# Changing an antibody Fv against a molybdopterin synthase sulfur carrier subunit

The target is the molybdopterin synthase sulfur carrier subunit from Candidatus Hadarchaeia.

Target sequence: MKIKVTFYTRLKEFTGEAQTTVELEENGTVLDLMKKLAEKYGKPFEEYVLDPNQGIKPYIKVVAKAPATGEKLKDGSSVSILLDTDAFLKGRKEVEIYPIIGGG

Starting Fv, numbered sequentially along each chain: VH: EVQLQQSGPELVKPGASVKISCKASGYTFTTYNMNWMKQSPEKSLEWIGEIDPGTGETTDNQKFKAKATLTVDKSSSTAYMQLKSLTSEDSAVYYCARYDLVYWGQGTSVTVSS VL: DIVLTQSPASLAVSLGQRATISCRASESLNEDEFDLLQWYQQKPGQPPKVLIYAESILISGVPARFSGSGSGTDFSLNIHPVEEDDIAMYFCQQSKKAPLTFGGGTKLEIK

Predicted structure:
Amino acid sequence: MKIKVTFYTRLKEFTGEAQTTVELEENGTVLDLMKKLAEKYGKPFEEYVLDPNQGIKPYIKVVAKAPATGEKLKDGSSVSILLDTDAFLKGRKEVEIYPIIGGG
Amino acid sequence: EVQLQQSGPELVKPGASVKISCKASGYTFTTYNMNWMKQSPEKSLEWIGEIDPGTGETTDNQKFKAKATLTVDKSSSTAYMQLKSLTSEDSAVYYCARYDLVYWGQGTSVTVSS
Amino acid sequence: DIVLTQSPASLAVSLGQRATISCRASESLNEDEFDLLQWYQQKPGQPPKVLIYAESILISGVPARFSGSGSGTDFSLNIHPVEEDDIAMYFCQQSKKAPLTFGGGTKLEIK
């Protein structure tokens, strides 16, 4: 399956681009996506988004934009949904990746 | 699945200390800072502070700096909060929560009675 | 410290209608492209449950009848249609600046 990925804020500095497309197996997870992106963009990106144990850093948020069936509002508008690290991406066409850092 | 299991209720006398535990499972303990919150019966939640379980470094709410000490034991994936010099104003439910604040412990009731 | 002021303190709404809960911050919660305000639901005897992250992002598994809006210092949580399961306390919370702070809460009841 193909997933369109949009990068926000500092992530664009590591990727050099605002968007890319990633191919995943049909059972691909958010973590699988992040690992493929780390392979594509190299060590500076990997160190920013993954911890040494290859888990996703907590300030990295992955948000779905094209909802699965039943996630739309009554008026038909799309909903932004925060995905967990082990969430399957089957049925998703687009994700956005945000580094959201607060607290001081 | 991610779980945060807190220690049981505490009934203590004024002036005593109590140490609340928060055992983490289902994720890599050192990846996420651990937060602690206080909820009094008629009050909103108050943030006590957070601890980096990899380094032991804390960020504390100044209001609780003299009251609460946050620690971790990496080998048991457990975070601790010690409350000292207890008064009736410390009677509350205390929560641990992972940095993303999606996963919360079940809460620990502390009752300080004379 | 950033003060969060919720209104109303309690709200009674008929089943199927809209509930709107407001949260006002003493300073802007904007950080880059985000407003760092969360919404929580809390039922008696339970820990808080996050519904909305960063102003309008729905947590996976939360019904889409919950929605967040606003920017800067003024934010709202909308529940439409209100269901019996929505009887709870609701809190806003900011994560822009330590110490993290919470609103005073809003009790939602069905009339």

Every structure and binding outcome here comes from computation, not experiment.

## Round 1: VH Thr31→Asp + VL Ser56→Asn

With these changes, predicted binding drops sharply, and no reliable pose emerges. In the parent (the best design so far), VH Thr31 hydrogen-bonds to target Asp51 and rests against Pro58, while VL Ser56 only grazes target Ser80. The new aspartate may repel Asp51, though its effect is not isolated. The starting design stays.

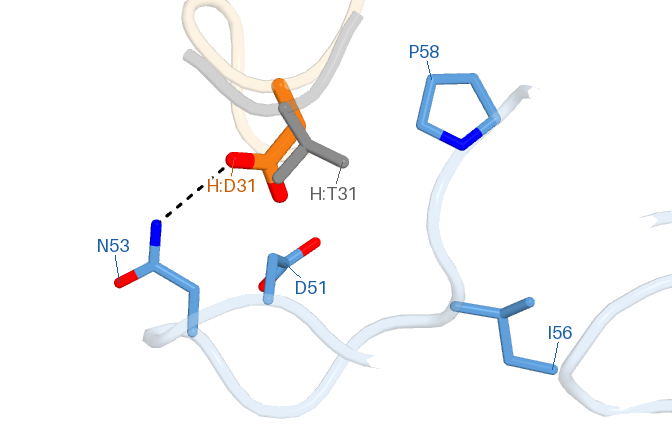
VH Thr31→Asp near target Asp51 and Pro58, with the old side chain gray, the new one orange and target residues blue. Dashes in these pictures mark polar contacts in a single prediction; only those that persist from model to model count as bonds in the text.

## Round 2: VL Tyr53→Arg + VL Ile57→Val + VL Ser60→Thr

Built from the parent, this variant is predicted to be much the weaker binder and is dropped. In the parent, framework residue VL Tyr53 lies against target Lys61 and Leu82. In CDR-L2, VL Ile57 covers target Val63 and the Ser80–Leu82 strand, and VL Ser60 bonds to Leu82 backbone to backbone. The variant has no dependable pose, but arginine plausibly repels Lys61, and valine offers less nonpolar surface.

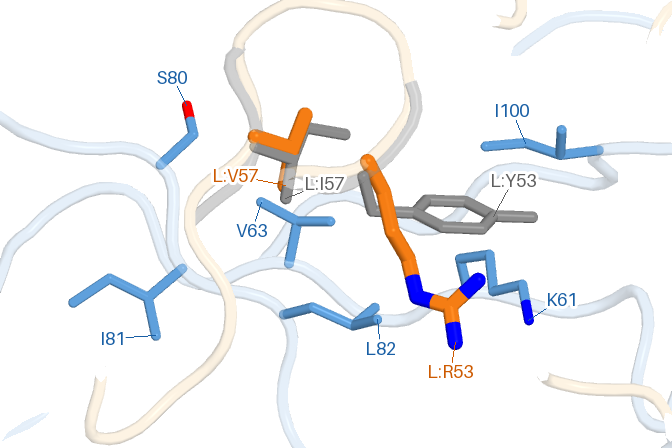
VL Tyr53→Arg + VL Ile57→Val, laid onto the parent's pose near target Lys61, Val63 and Leu82.

## Round 3: VH Asp100→Tyr + VL Leu36→Tyr + VL Lys96→Tyr

For predicted binding, this trio is strongly detrimental, so the parent stands. Beforehand, VH Asp100 brushes target Lys61, VL Leu36 skims target Ile100–Gly102, and VL Lys96 shares a backbone hydrogen bond with target Gly103. Three aromatic rings may crowd the interface, but the variant cannot be placed with confidence.

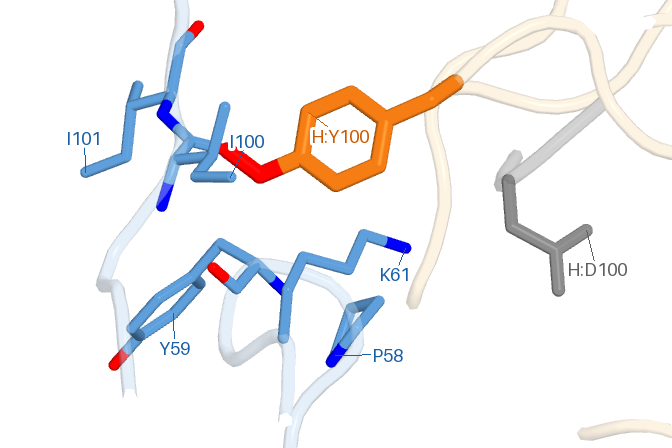
VH Asp100→Tyr near target Pro58, Tyr59 and Lys61.

## Round 4: VH Thr28→Tyr + VL Ser60→Ile + VL Ala98→Arg

Honestly, this mutant looks like an improvement in predicted binding, and it becomes the parent. VH Tyr28 in CDR-H1 turns a glancing touch on target Asn53 into packing. VL Ile60 keeps the backbone bond to target Leu82 and adds nonpolar contact with Ile81. VL Arg98, like the alanine, hardly reaches target Gly103 and Gly104.

Elsewhere, VH Thr31 settles against target Asp51, and VL Glu33 loosens from target Thr9. The added packing probably helps, but no change earns the credit alone.

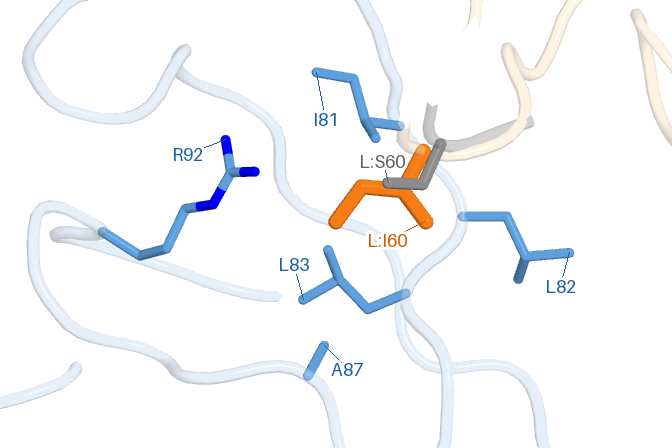
VL Ser60→Ile near target Ile81, Leu82 and Leu83.

## Round 5: VL Glu33→Asp + VL Leu58→Ile

Modelled binding goes down with this pair, and neither change is kept. VL Leu58 forms backbone hydrogen bonds with target Ser80 and Leu82, whereas isoleucine only skims the strand, and VL Ile60 loses its backbone bond too. Branching close to the backbone may disturb the pairing. VL Asp33 remains marginal at target Thr9, and a new salt bridge from VH Arg98 to target Asp84 does not compensate.

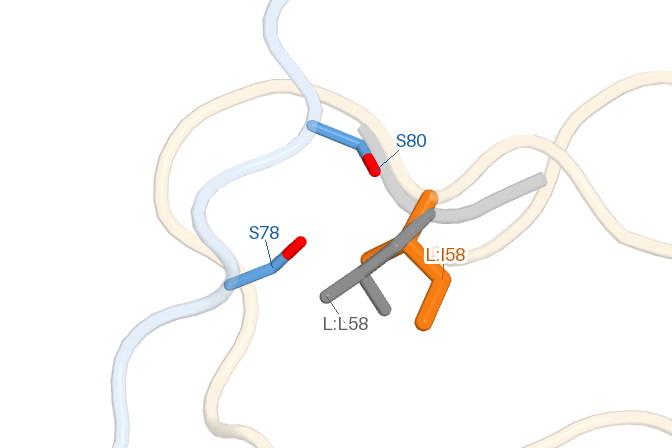
VL Leu58→Ile near target Ser78 and Ser80, with the parent laid onto the new pose.

## Round 6: VH Thr30→Ala + VL Leu36→Ser

This variant is computed to bind far more weakly than the parent, which stays. VH Thr30 only grazes target Asn53, and VL Leu36 lightly touches target Ile100–Gly102. Serine may remove useful nonpolar cover, but the variant lacks a trustworthy pose, and such faint contacts do not explain so large a loss.

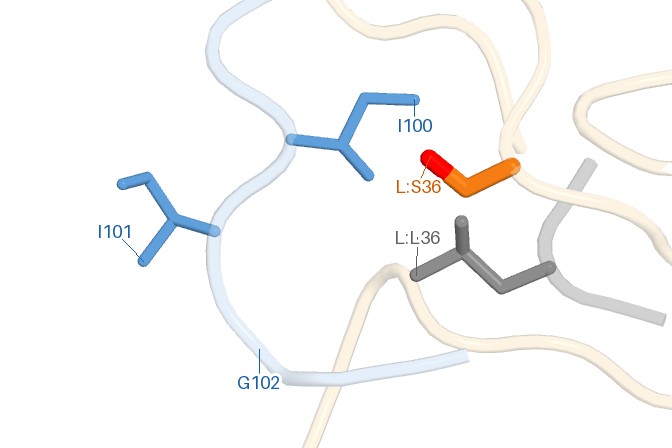
VL Leu36→Ser near target Ile100, Ile101 and Gly102.

## Round 7: VH Tyr28→Gln + VH Thr31→Asn + VL Ile60→Val

These changes are predicted to be detrimental and are set aside. VH Gln28 gives up the ring's contact with target Asn53. VH Asn31 still hydrogen-bonds to target Asp51 but loses threonine's packing there and on Pro58. VL Val60 meets target Ile81 and Leu83 yet lacks the backbone bond to Leu82. Any of these losses could matter.

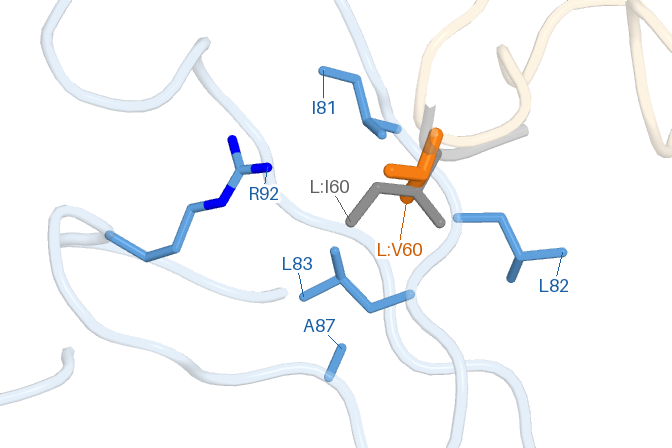
VL Ile60→Val near target Ile81, Leu82 and Leu83.

## Round 8: VL Phe34→Tyr + VL Leu36→Ile

In the predictions, this CDR-L1 mutant looks like a step backward, so the parent holds. VL Tyr34 keeps the ring against target Tyr98 and Ile100 and adds a hydrogen bond to the Pro99 backbone. VL Ile36 touches the target only lightly, as leucine does. Meanwhile, VH Asp100 loses a salt bridge to target Lys61, and VH Thr31 its packing on target Asp51, which may outweigh the new bond.

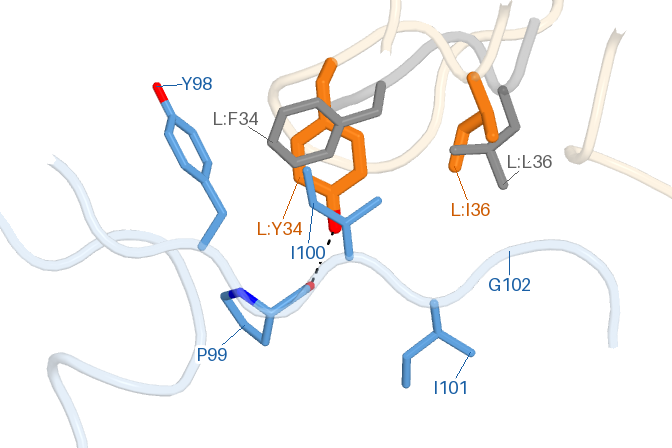
VL Phe34→Tyr + VL Leu36→Ile near target Tyr98, Pro99 and Ile100.

## Round 9: VL Asp32→Glu + VL Glu33→Leu

With this pair, predicted binding goes up, and both changes carry forward. VL Glu33 merely brushes target Tyr8 and Thr9, while leucine nestles against both and against Tyr98. VL Glu32 gains a faint touch on target Thr9. A nonpolar side chain likely suits this aromatic patch better than a carboxylate, though the two changes are not tested separately.

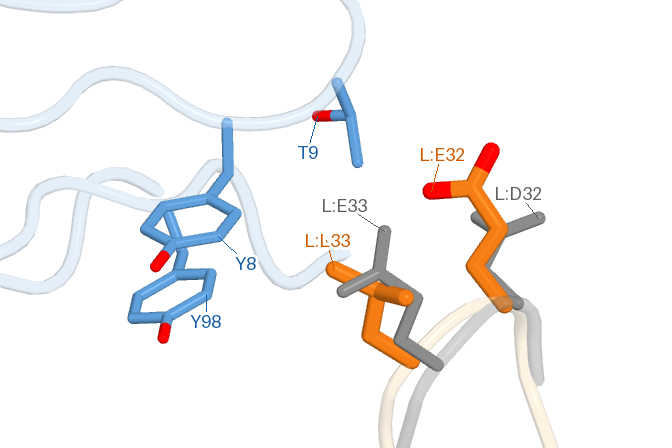
VL Asp32→Glu + VL Glu33→Leu near target Tyr8, Thr9 and Tyr98.

## Round 10: VH Thr30→Tyr + VL Ile59→Leu

Made from the new parent, this variant is the weaker predicted binder and is discarded. VH Thr30 now hydrogen-bonds to target Asn53, and tyrosine finds no lasting contact in its place. VL position 59 lies against target Leu82 with either side chain, so the lost hydrogen bond is a plausible cause.

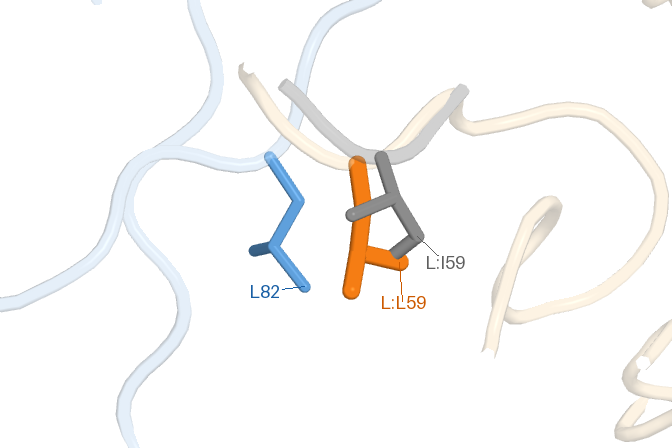
VL Ile59→Leu beside target Leu82.

## Round 11: VL Ser56→Phe + VL Ile57→Leu + VL Ile60→Ser

For modelled binding, this CDR-L2 set is about neutral, leaving the parent in place. VL Phe56 gains packing on target Ser80, while VL Leu57 keeps target Val63 but lets go of Ser80–Leu82. VL Ser60 loses target Ile81 yet preserves the backbone bond to Leu82. Gains and losses may roughly cancel.

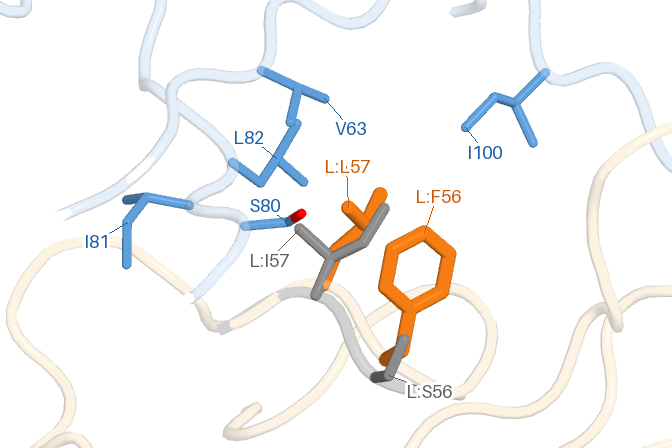
VL Ser56→Phe + VL Ile57→Leu near target Val63, Ser80 and Leu82.

## Round 12: VH Tyr103→Phe + VL Ser95→Leu

This mutant looks like a setback for predicted binding and is not kept. Lacking the hydroxyl, VH Phe103 touches target Asp84 without hydrogen-bonding to it, which may leave that carboxylate poorly satisfied. VL Leu95 gains a backbone bond to target Gly103, and VL Ala64 and His80 reach target Glu71 and Lys74 respectively, but these additions fall short.

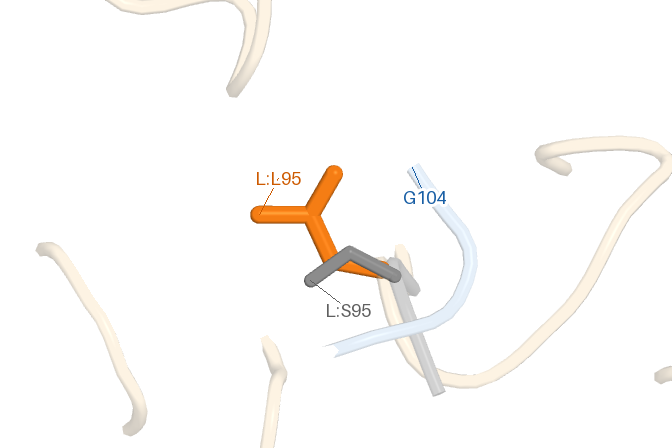
VL Ser95→Leu near target Gly104.

## Round 13: VH Tyr99→His + VH Val102→His + VL Lys96→Pro

Computed binding rises with these CDR3 changes, making this the new parent. VH His99 lies against target Gly104 where tyrosine meets Pro58, and VH His102 just reaches target Asp84. VL Pro96 gives up lysine's backbone bond to target Gly103 and only brushes Gly102, and VH Asp100 loses its salt bridge to target Lys61.

In exchange, VL Leu36 closes onto target Ile100 and Gly103, and VL Leu58 onto target Ile81. Proline's rigidity may help the loops fit, though the histidines could also contribute.

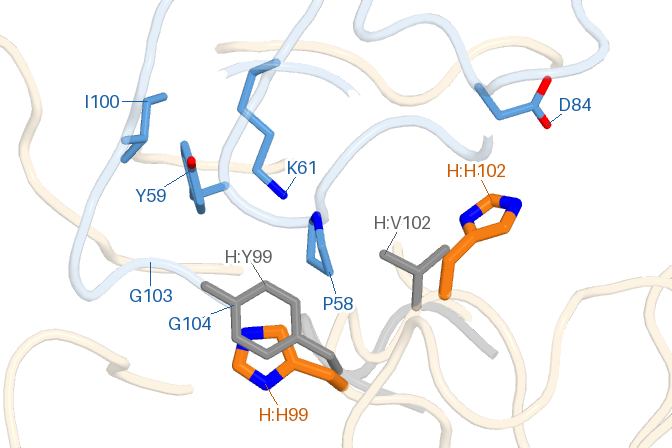
VH Tyr99→His + VH Val102→His near target Pro58, Asp84 and Gly104.

## Round 14: VH Tyr28→Thr + VL Pro96→Arg

Against the parent, this variant is expected to bind far more weakly and is dropped. VH Thr28 still rests on target Asn53. VL Arg96 restores the backbone bond to target Gly103, but VL Leu36 loses its packing on target Ile100 and Gly103. That packing may be worth more than the bond.

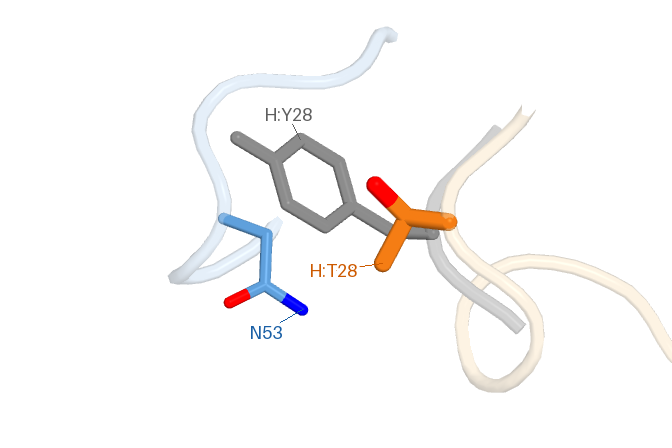
VH Tyr28→Thr beside target Asn53.

## Round 15: VH Tyr28→Lys + VL Ser56→Gly + VL Leu58→Pro

This combination is severely detrimental to predicted binding, so the parent remains. No convincing pose emerges, but chemistry suggests a reason. VL Leu58 pairs its backbone with target Ser80 and Leu82, and proline has no amide hydrogen to donate. Glycine may also loosen that loop, and VH Lys28 removes the ring that meets target Asn53.

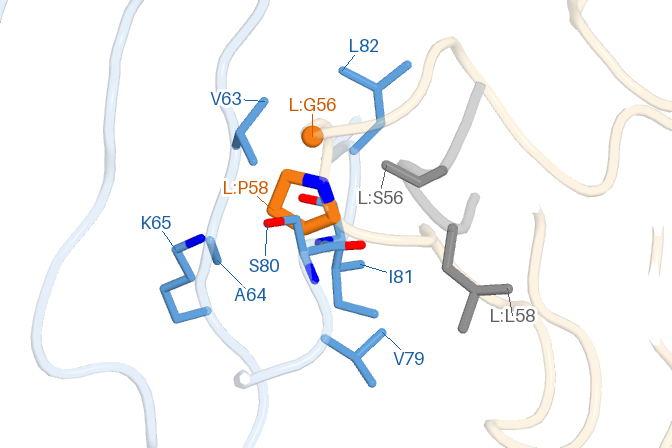
VL Ser56→Gly + VL Leu58→Pro, laid onto the parent's pose near target Ser80, Ile81 and Leu82.

## Round 16: VH His99→Tyr + VL Glu31→Asp + VL Lys97→Asp

Honestly, this mutant looks like a wash in the predictions, and the parent stays. VH Tyr99 reaches both target Pro58 and Gly104, while VL Leu58 loses packing on target Ile81. VL Asp31 only grazes target Gly102 and Gly103, and VL position 97 has no steady contact either way. Histidine therefore seems dispensable at VH position 99.

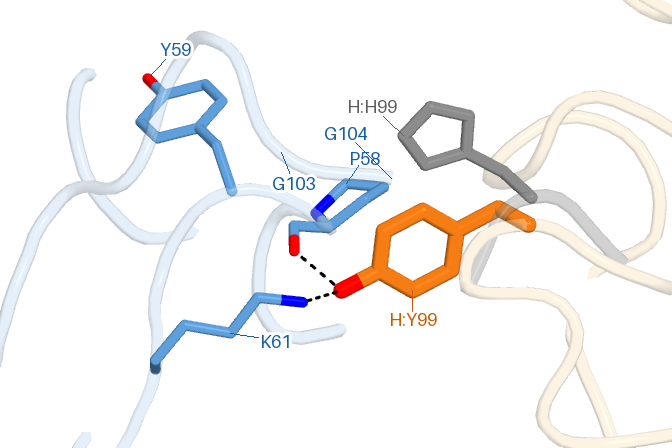
VH His99→Tyr near target Pro58 and Gly104.

## Round 17: VH Tyr28→Thr + VL Ser56→Phe + VL Pro96→Arg

Predicted binding falls steeply with these changes, and none is kept. VL Phe56 rests on target Ser80, and VL Arg96 and Ser95 gain backbone bonds to target Gly103. However, VH Thr28 leaves target Asn53, and VL Leu36 again loses its packing. Adding phenylalanine does not rescue the pair from round 14.

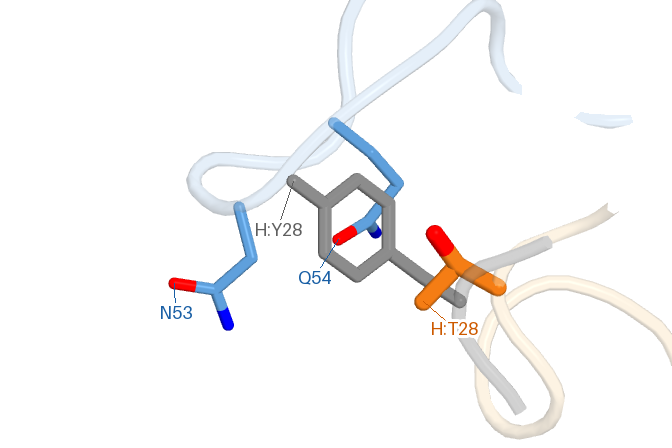
VH Tyr28→Thr near target Asn53 and Gln54.

## What this target wants

The best design comes from round 13, includes the changes from rounds 4 and 9, and is predicted to bind far better than the start, with a confidently modelled interface.

Final sequence: VH: EVQLQQSGPELVKPGASVKISCKASGYYFTTYNMNWMKQSPEKSLEWIGEIDPGTGETTDNQKFKAKATLTVDKSSSTAYMQLKSLTSEDSAVYYCARHDLHYWGQGTSVTVSS VL: DIVLTQSPASLAVSLGQRATISCRASESLNEELFDLLQWYQQKPGQPPKVLIYAESILIIGVPARFSGSGSGTDFSLNIHPVEEDDIAMYFCQQSPKRPLTFGGGTKLEIK

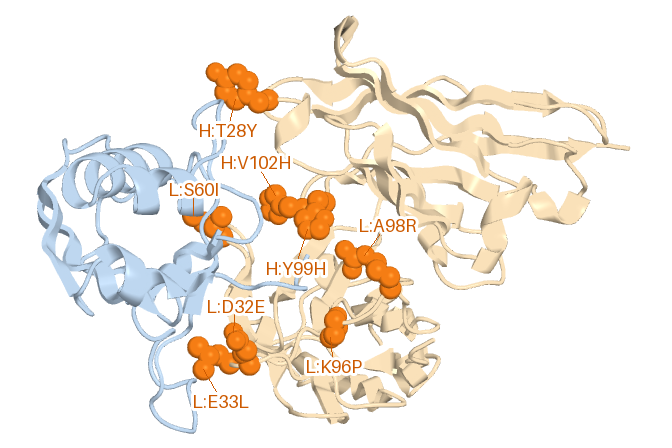
The final complex, with the target pale blue, the binder pale orange and side chains that differ from the start as orange spheres.

The predictions favor backbone pairing with the target's Ser80–Leu82 strand through VL Leu58 and Ile60, surrounded by packing from aromatic VL Tyr53 and aliphatic VL Ile57 and Ile59. They also favor a nonpolar CDR-L1, with VL Leu33, Phe34 and Leu36 covering target Thr9, Tyr98, Ile100 and Gly103. VL Pro96 accompanies the closer fit of Leu36, while VL Ser95 and a ring at VH position 99 meet the target's terminal glycines.

Around target Asp51, Asn53 and Pro58, the favored VH residues are tyrosines at 28 and 32 for packing and threonines at 30 and 31, which are small and can hydrogen-bond. The hydroxyl of VH Tyr103 also seems worth keeping.

Since changes always come in groups, the cautions are inferences. The predictions argue against proline or isoleucine at VL 58, replacing VL Leu36, trading VL Pro96 for arginine, and placing like charges beside target Asp51 or Lys61. An extra hydrogen bond is not expected to pay when it comes at the cost of existing packing.